Mutations in an antibody Fv modelled against the RimM PRC barrel domain

The target was the PRC barrel domain of ribosome maturation factor RimM from Francisella tularensis subsp. tularensis.

Target sequence: EDEVYFKDLIGCSVKNINNDSFGVVVDIIETDANEVLVCKEDNSEYLIPYVKQYIVSEDLNSKKIVVDWEYDY

Starting Fv, numbered sequentially along each chain: VH: EVQLVESGGGLVQPGGSLRLSCVASGFTKSTYRHNWVRQAPGKGLEWLSYIYRLIDEMYYADSVKGRFTISRDNAKNSMYLQMNSLRAEDTAVYYCVRKYLIPEGPFPFALGWSWGQGTLVTVSS VL: DIVMTQSPLSLPVTPGEPASISCRSSQSLQSPTRNYLDWYLQKPGQSPQLLIYLASKRASGVPDRFSGSGSGTDFTLKISRVEAEDVGVYYCMQSHQGYTFGQGTRLEIK

Structure prediction before any mutation:
Amino acid sequence: EDEVYFKDLIGCSVKNINNDSFGVVVDIIETDANEVLVCKEDNSEYLIPYVKQYIVSEDLNSKKIVVDWEYDY
Amino acid sequence: EVQLVESGGGLVQPGGSLRLSCVASGFTKSTYRHNWVRQAPGKGLEWLSYIYRLIDEMYYADSVKGRFTISRDNAKNSMYLQMNSLRAEDTAVYYCVRKYLIPEGPFPFALGWSWGQGTLVTVSS
Amino acid sequence: DIVMTQSPLSLPVTPGEPASISCRSSQSLQSPTRNYLDWYLQKPGQSPQLLIYLASKRASGVPDRFSGSGSGTDFTLKISRVEAEDVGVYYCMQSHQGYTFGQGTRLEIK
């Protein structure tokens, strides 16, 4: 099920295409439209939609996700 | 909509212990990060602790650090607050609270809180 | 913990007049560009309800007479025209590092 796949995303490091860090995935929220990654680095929290428009790549073996996202989004 | 129900409050003597429970039901998919907040009679709100839903990381306010322990059981959609070494100043209504995402416009996401109705803890001789 | 200081703590207001509440934090709430500061209203006998999030954004269903402003360490909630239904205790809350509420501001109609 999708829940097992979402567990594989927990702990992945998240960076954008400019190598800016958004920390690691600590939770996944479901909405009517899509899932949303909850990413945490230090005291900052980022909510990033888990959709092809914003997820550039993901490598679950290395626990890395690259996003098309910016801090002020 | 998400409904949160606290239980386990009551009268306890100083130095005693009490365990609060919170059960969530309804549309819990949009909620995350589980919290305990209290409000002493006639006083303001005080955040106490939170735990992430999917990882074992917990955070505590200085006022309760070392005395209170937050935990969760995702299979039961429940969370708990173990309160030890209780003091008179811990007398309060205790609320469980979850953050939730409000879908509204593209970005940034709007955030809100779902609150339970509270359970009263009275610490008195 | 980040300390949140509200001013004033008691705010009697004549209906139809504006009101303003200040909130200061001991540390910047900006990270990196967003300000993690919310405003809540707790009406008598009710749970707190969200008014403003991210310093300036109104929550769904909140009348436009409520507005928030500020950045960094200094934030303001304004009510352009106070109505009788606005009575209650107003709290600012930071969500930058854990969560911390201000002491609350009791708004009353005089």

All structures and binding effects described here were computed, not measured in a laboratory.

VL Ser31Leu replaced a serine that hydrogen-bonded to target Ser44. It was predicted to be neutral for binding, and the starting Fv remained the working design. Leucine packed against Ser44, perhaps offsetting the lost bond.

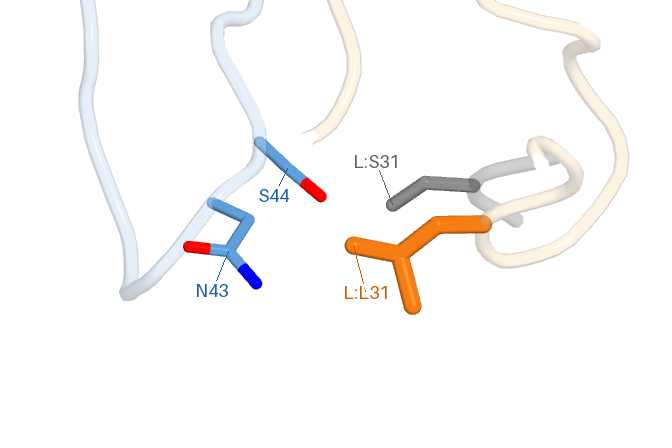
VL Ser31Leu near target Asn43 and Ser44, with the old side chain gray, the new one orange and target residues blue. The close-ups each come from a single predicted structure, whose polar contacts are dashed; some don't hold up in repeat predictions, and the text doesn't count them.

VH Leu111Tyr altered a residue that only grazed target Leu47. The mutation helped predicted binding and entered the working design. Tyrosine made no steady target contact, but VH Pro108 now packed against target Tyr73, suggesting an indirect effect on the CDR-H3 loop.

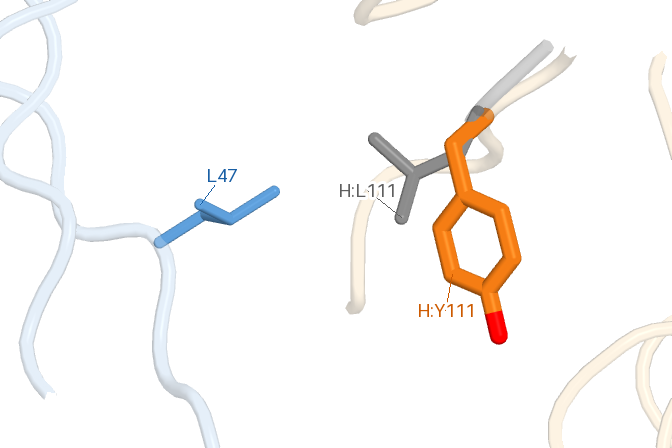
VH Leu111Tyr with target Leu47.

VH Phe107Gly removed a ring that lay against target Pro49, Tyr54, Trp69 and Tyr73. Modelled in complex, this mutant appeared to be a weaker binder and was dropped. Glycine scarcely reached Trp69 and Tyr73, and the salt bridge from VH Lys99 to target Glu45 disappeared. Lost packing and a looser loop were plausible causes.

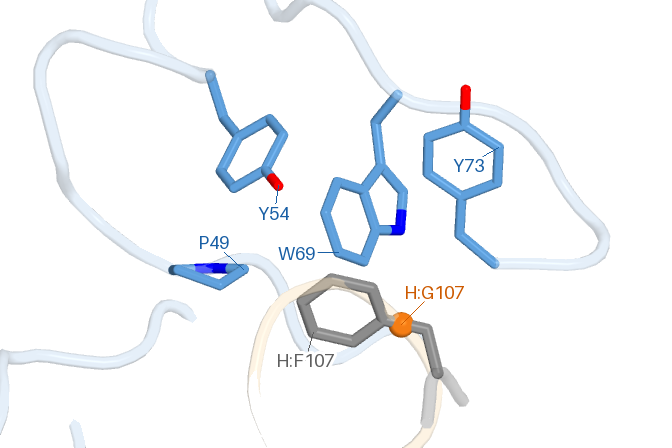
VH Phe107Gly with target Pro49, Tyr54, Trp69 and Tyr73.

VH Leu54Asn + VL His96Phe changed residues resting on target Asp27 and Asn43, respectively. Following these mutations, the modelled complex was less stable, and neither was kept. VH Asn54 added a hydrogen bond to Asp27, while VL Phe96 made little contact with Asn43. The new bond apparently did not cover the pair's cost.

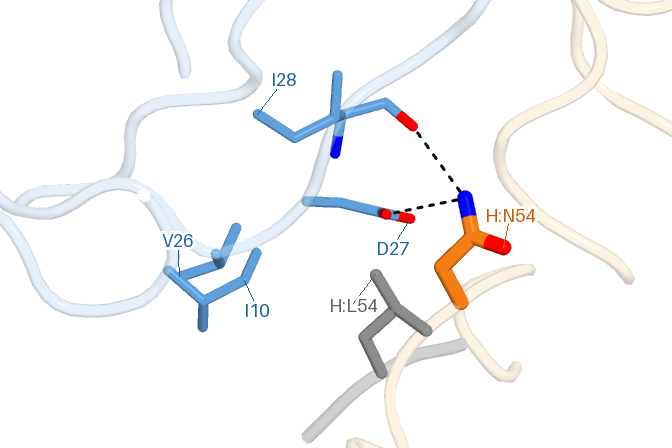
VH Leu54Asn with target Ile10, Val26, Asp27 and Ile28.

In VH Tyr32Phe + VL Thr33Pro, the original tyrosine packed against target Ile29 and Val38 and hydrogen-bonded to Glu45, while the threonine brushed target Tyr71. The pair was a predicted loss for binding and was discarded. Phenylalanine preserved the packing but lacked the hydroxyl for Glu45. Proline met target Tyr71 and Asp72, and nearby VL hydrogen bonds were rearranged, so either mutation could have been responsible.

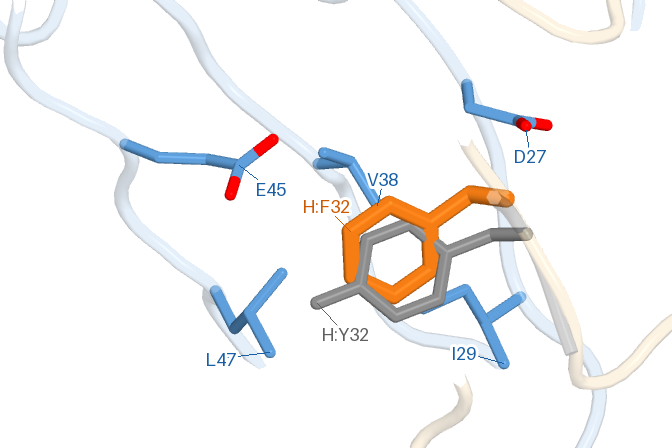
VH Tyr32Phe with target Asp27, Ile29, Val38, Glu45 and Leu47.

VH Lys29Asn + VL Arg34Ser replaced two basic residues. The lysine touched target Glu30 and formed a salt bridge with Asp32; the arginine lay against target Tyr46 and hydrogen-bonded to the backbone of Glu45, Tyr71 and Tyr73. The pair severely hurt predicted binding and was rejected. No reliable pose emerged, possibly because short, neutral side chains could not replace long, positive ones on this acidic surface.

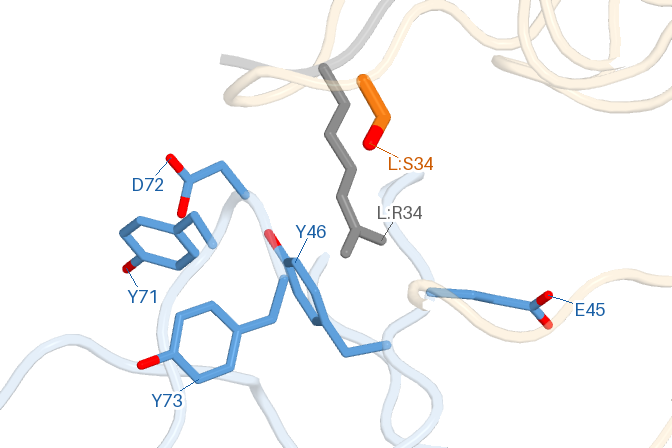
VL Arg34Ser with target Glu45, Tyr46, Tyr71, Asp72 and Tyr73.

VH Leu54Pro + VH Phe107Leu altered the contacts with target Asp27 and with the patch around target Trp69. The mutant was modelled as a far weaker binder and set aside. It could not be placed with confidence. Proline may have distorted CDR-H2, although its effect was inseparable from that of losing the ring.

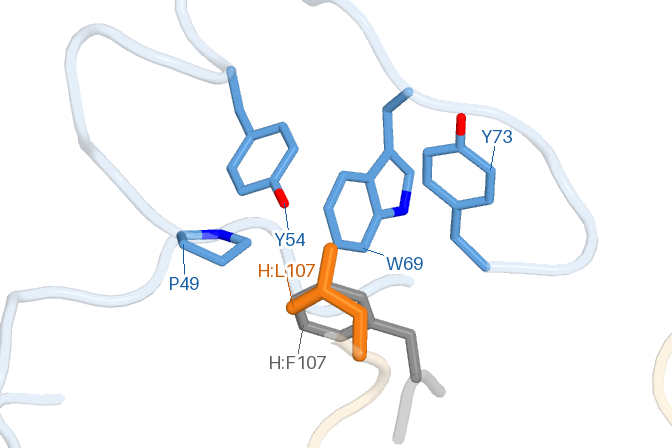
VH Phe107Leu with target Pro49, Tyr54, Trp69 and Tyr73.

VH Tyr59Asp + VH Lys99Arg changed a tyrosine with no steady target contact and the lysine paired with target Glu45. The resulting complex was predicted to be less stable and was not retained. Arginine kept the salt bridge, and aspartate made no lasting contact. Added negative charge near an acidic target, or arginine's bulk, may have been unfavorable.

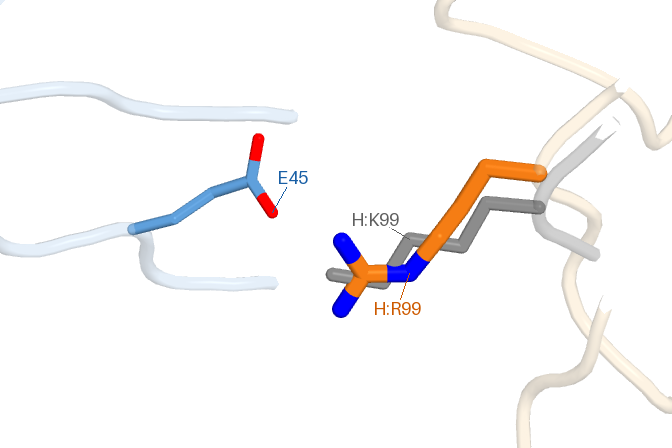
VH Lys99Arg with target Glu45.

In VH Phe107His + VL Pro32Lys, the phenylalanine had covered target Pro49, Tyr54, Trp69 and Tyr73, and the proline had touched target Tyr71. The pair was a predicted gain for binding and joined the working design. Histidine retained only Tyr73, whereas lysine kept Tyr71 and added a salt bridge to target Glu41. VH Tyr52 also gained a hydrogen bond to target Glu45. Better charge complementarity may have outweighed the lost packing, though neither mutation was tested alone.

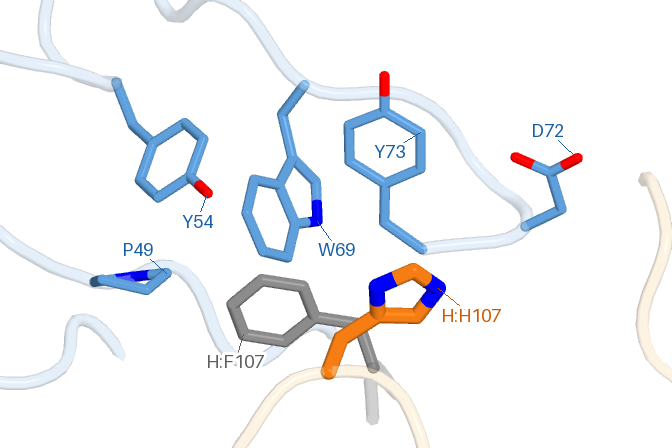
VH Phe107His with target Pro49, Tyr54, Trp69, Asp72 and Tyr73.

VH Lys99His + VH Ala110Trp replaced the lysine bridging to target Glu45 and an alanine at the edge of target Leu47. The pair greatly impaired predicted binding and was dropped. No dependable pose was obtained. Histidine, shorter and mostly uncharged, probably could not sustain the salt bridge, and tryptophan may have crowded the interface.

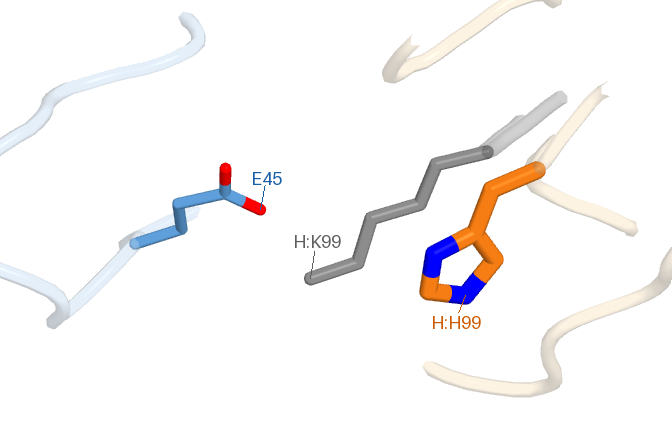
VH Lys99His with target Glu45, the mutant laid onto the earlier design's pose.

VH Leu54His + VH Lys99His changed the residues contacting target Asp27 and Glu45, respectively. In the model, this mutant was a much weaker binder, and it was discarded. VH His54 hydrogen-bonded to Asp27, but VH His99 made no steady target contact, and VH Tyr52 lost its packing on target Val26 and Lys40. The mutation shared with the preceding mutant suggested, without proving, a need for positive charge at VH position 99.

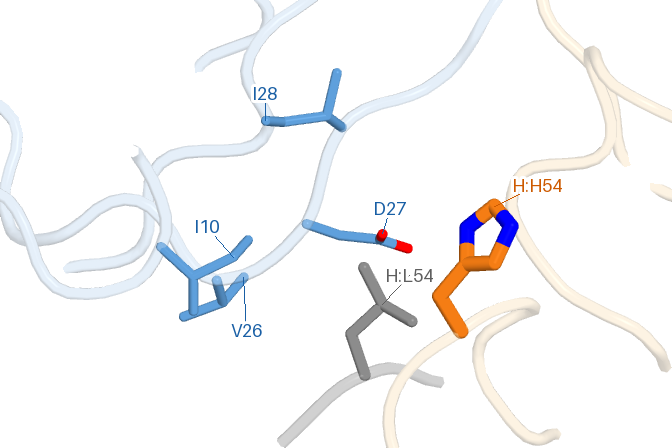
VH Leu54His with target Ile10, Val26, Asp27 and Ile28.

VH Tyr52Phe removed the hydroxyl from a residue that packed against target Val26, Lys40 and Glu45 and hydrogen-bonded to Glu45. Following this mutation, the computed complex was far less stable, so tyrosine stayed. Phenylalanine held only Val26, and the VH Lys99 salt bridge and the packing of VH Glu57 on Lys40 were lost too. The hydroxyl therefore seemed to organize a wider polar network.

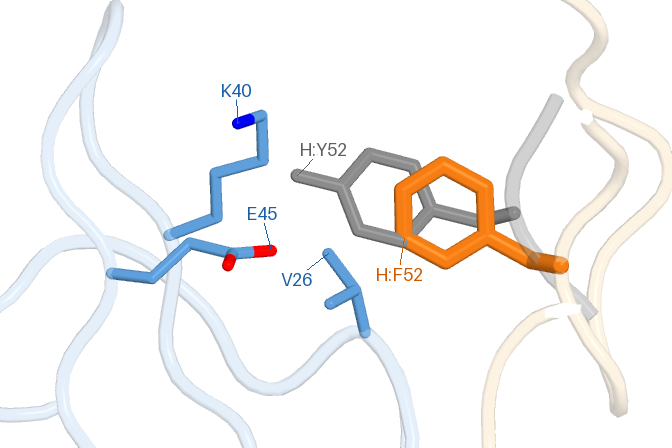
VH Tyr52Phe with target Val26, Lys40 and Glu45.

VH Tyr32Arg replaced a ring that now contacted target Asp27, Ile29, Val38, Glu45 and Leu47 and hydrogen-bonded to Glu45. It was a large predicted loss for binding and was rejected. The pose was uncertain. Despite the neighboring acids, a flexible, charged side chain was probably a poor match for the three aliphatic residues.

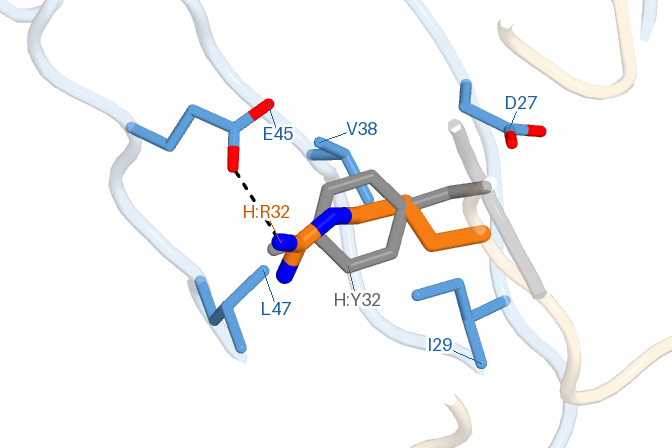
VH Tyr32Arg with target Asp27, Ile29, Val38, Glu45 and Leu47.

VH Lys29Arg + VH Leu54Ile altered a lysine that by then only skimmed target Ile29 and Glu30, and the leucine on target Asp27. The pair sharply reduced predicted binding and was not kept. Arginine formed a salt bridge with Glu30 and isoleucine still packed against Asp27, so the contacts did not explain the result.

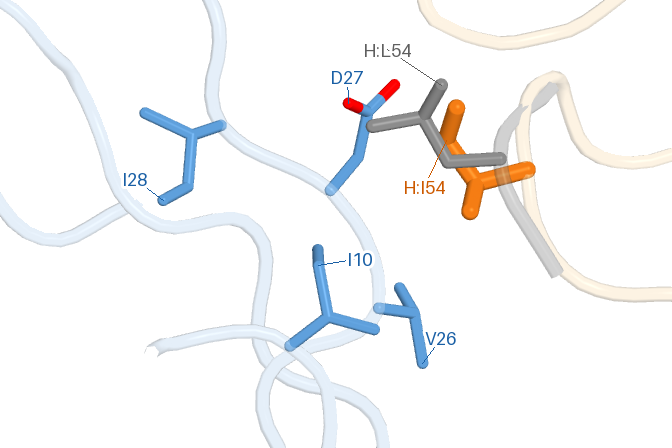
VH Leu54Ile with target Ile10, Val26, Asp27 and Ile28.

VH Tyr32Gly deleted the side chain spanning target Asp27, Ile29, Val38, Glu45 and Leu47. The modelled mutant appeared to bind far more weakly and was set aside. Glycine retained only a marginal contact with Asp27. Together with the arginine mutant, this suggested that the site needed an aromatic ring to fill it.

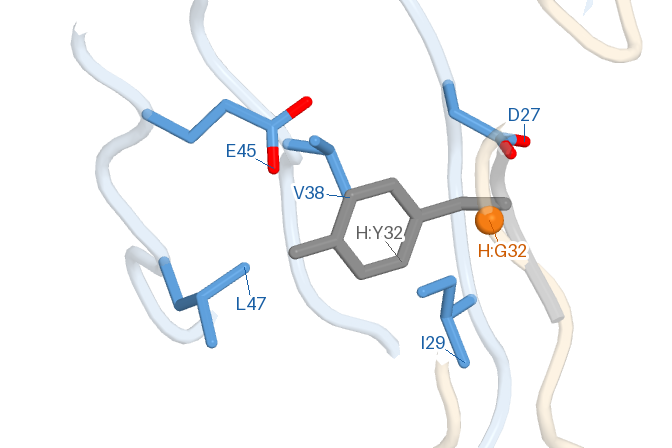
VH Tyr32Gly with target Asp27, Ile29, Val38, Glu45 and Leu47.

In VH Leu101Val + VL Thr33His, the leucine had packed against target Val36 and Leu47, and the threonine had grazed target Tyr71 and Asp72. With these mutations the complex was predicted to be more stable, and both were adopted. Valine kept both contacts and added target Ile29, while histidine had no steady partner. VH Phe109 also reached target Asn34, and VL Arg34 bonded to the Tyr71 backbone. The compact valine may have seated the loop better, though its share was not isolated.

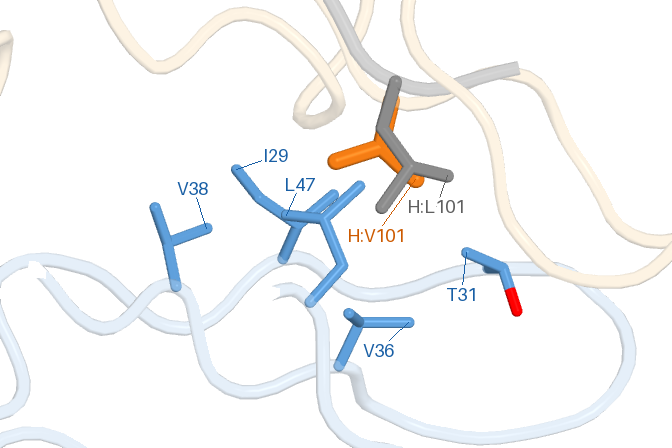
VH Leu101Val with target Ile29, Thr31, Val36, Val38 and Leu47.

The best design overall carried VH Leu101Val + VH Phe107His + VH Leu111Tyr + VL Pro32Lys + VL Thr33His. It was predicted to bind far better than the starting Fv, with a confidently modelled interface.

Final sequence: VH: EVQLVESGGGLVQPGGSLRLSCVASGFTKSTYRHNWVRQAPGKGLEWLSYIYRLIDEMYYADSVKGRFTISRDNAKNSMYLQMNSLRAEDTAVYYCVRKYVIPEGPHPFAYGWSWGQGTLVTVSS VL: DIVMTQSPLSLPVTPGEPASISCRSSQSLQSKHRNYLDWYLQKPGQSPQLLIYLASKRASGVPDRFSGSGSGTDFTLKISRVEAEDVGVYYCMQSHQGYTFGQGTRLEIK

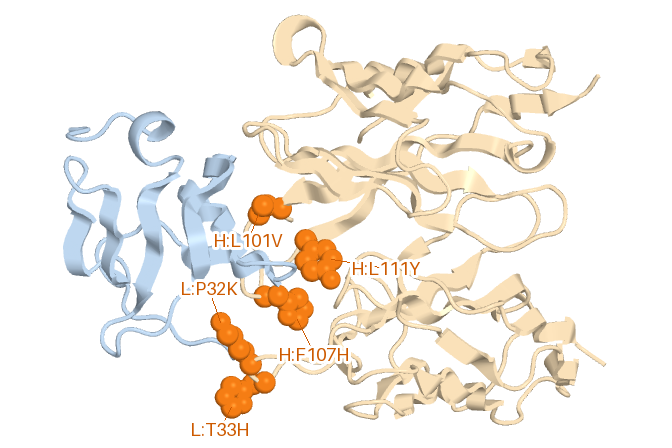
The final complex, with the target pale blue, the Fv pale orange and side chains differing from the start as orange spheres.

The predictions favored a binder that surrounded target Glu45 with hydroxyls from VH Tyr32 and Tyr52 and positive charges from VH Arg33 and Lys99. The adjacent hydrophobic strand surface of target Ile29, Val36, Val38 and Leu47 suited the VH Tyr32 ring and nonpolar residues at VH Val101 and Phe109. Around this core, the favored design paired VH Arg53 with target Asp27, VH Glu57 with target Lys40 and VL Lys32 with target Glu41, while the long VL Arg34 reached the target backbone.

The predictions most clearly disfavored replacing VH Tyr32, removing the VH Tyr52 hydroxyl or reducing VH position 107 to glycine. Every mutant that changed VH Lys29, Leu54 or Lys99 also fared worse, although each carried a second mutation. An added hydrogen bond or salt bridge did not by itself ensure better predicted binding.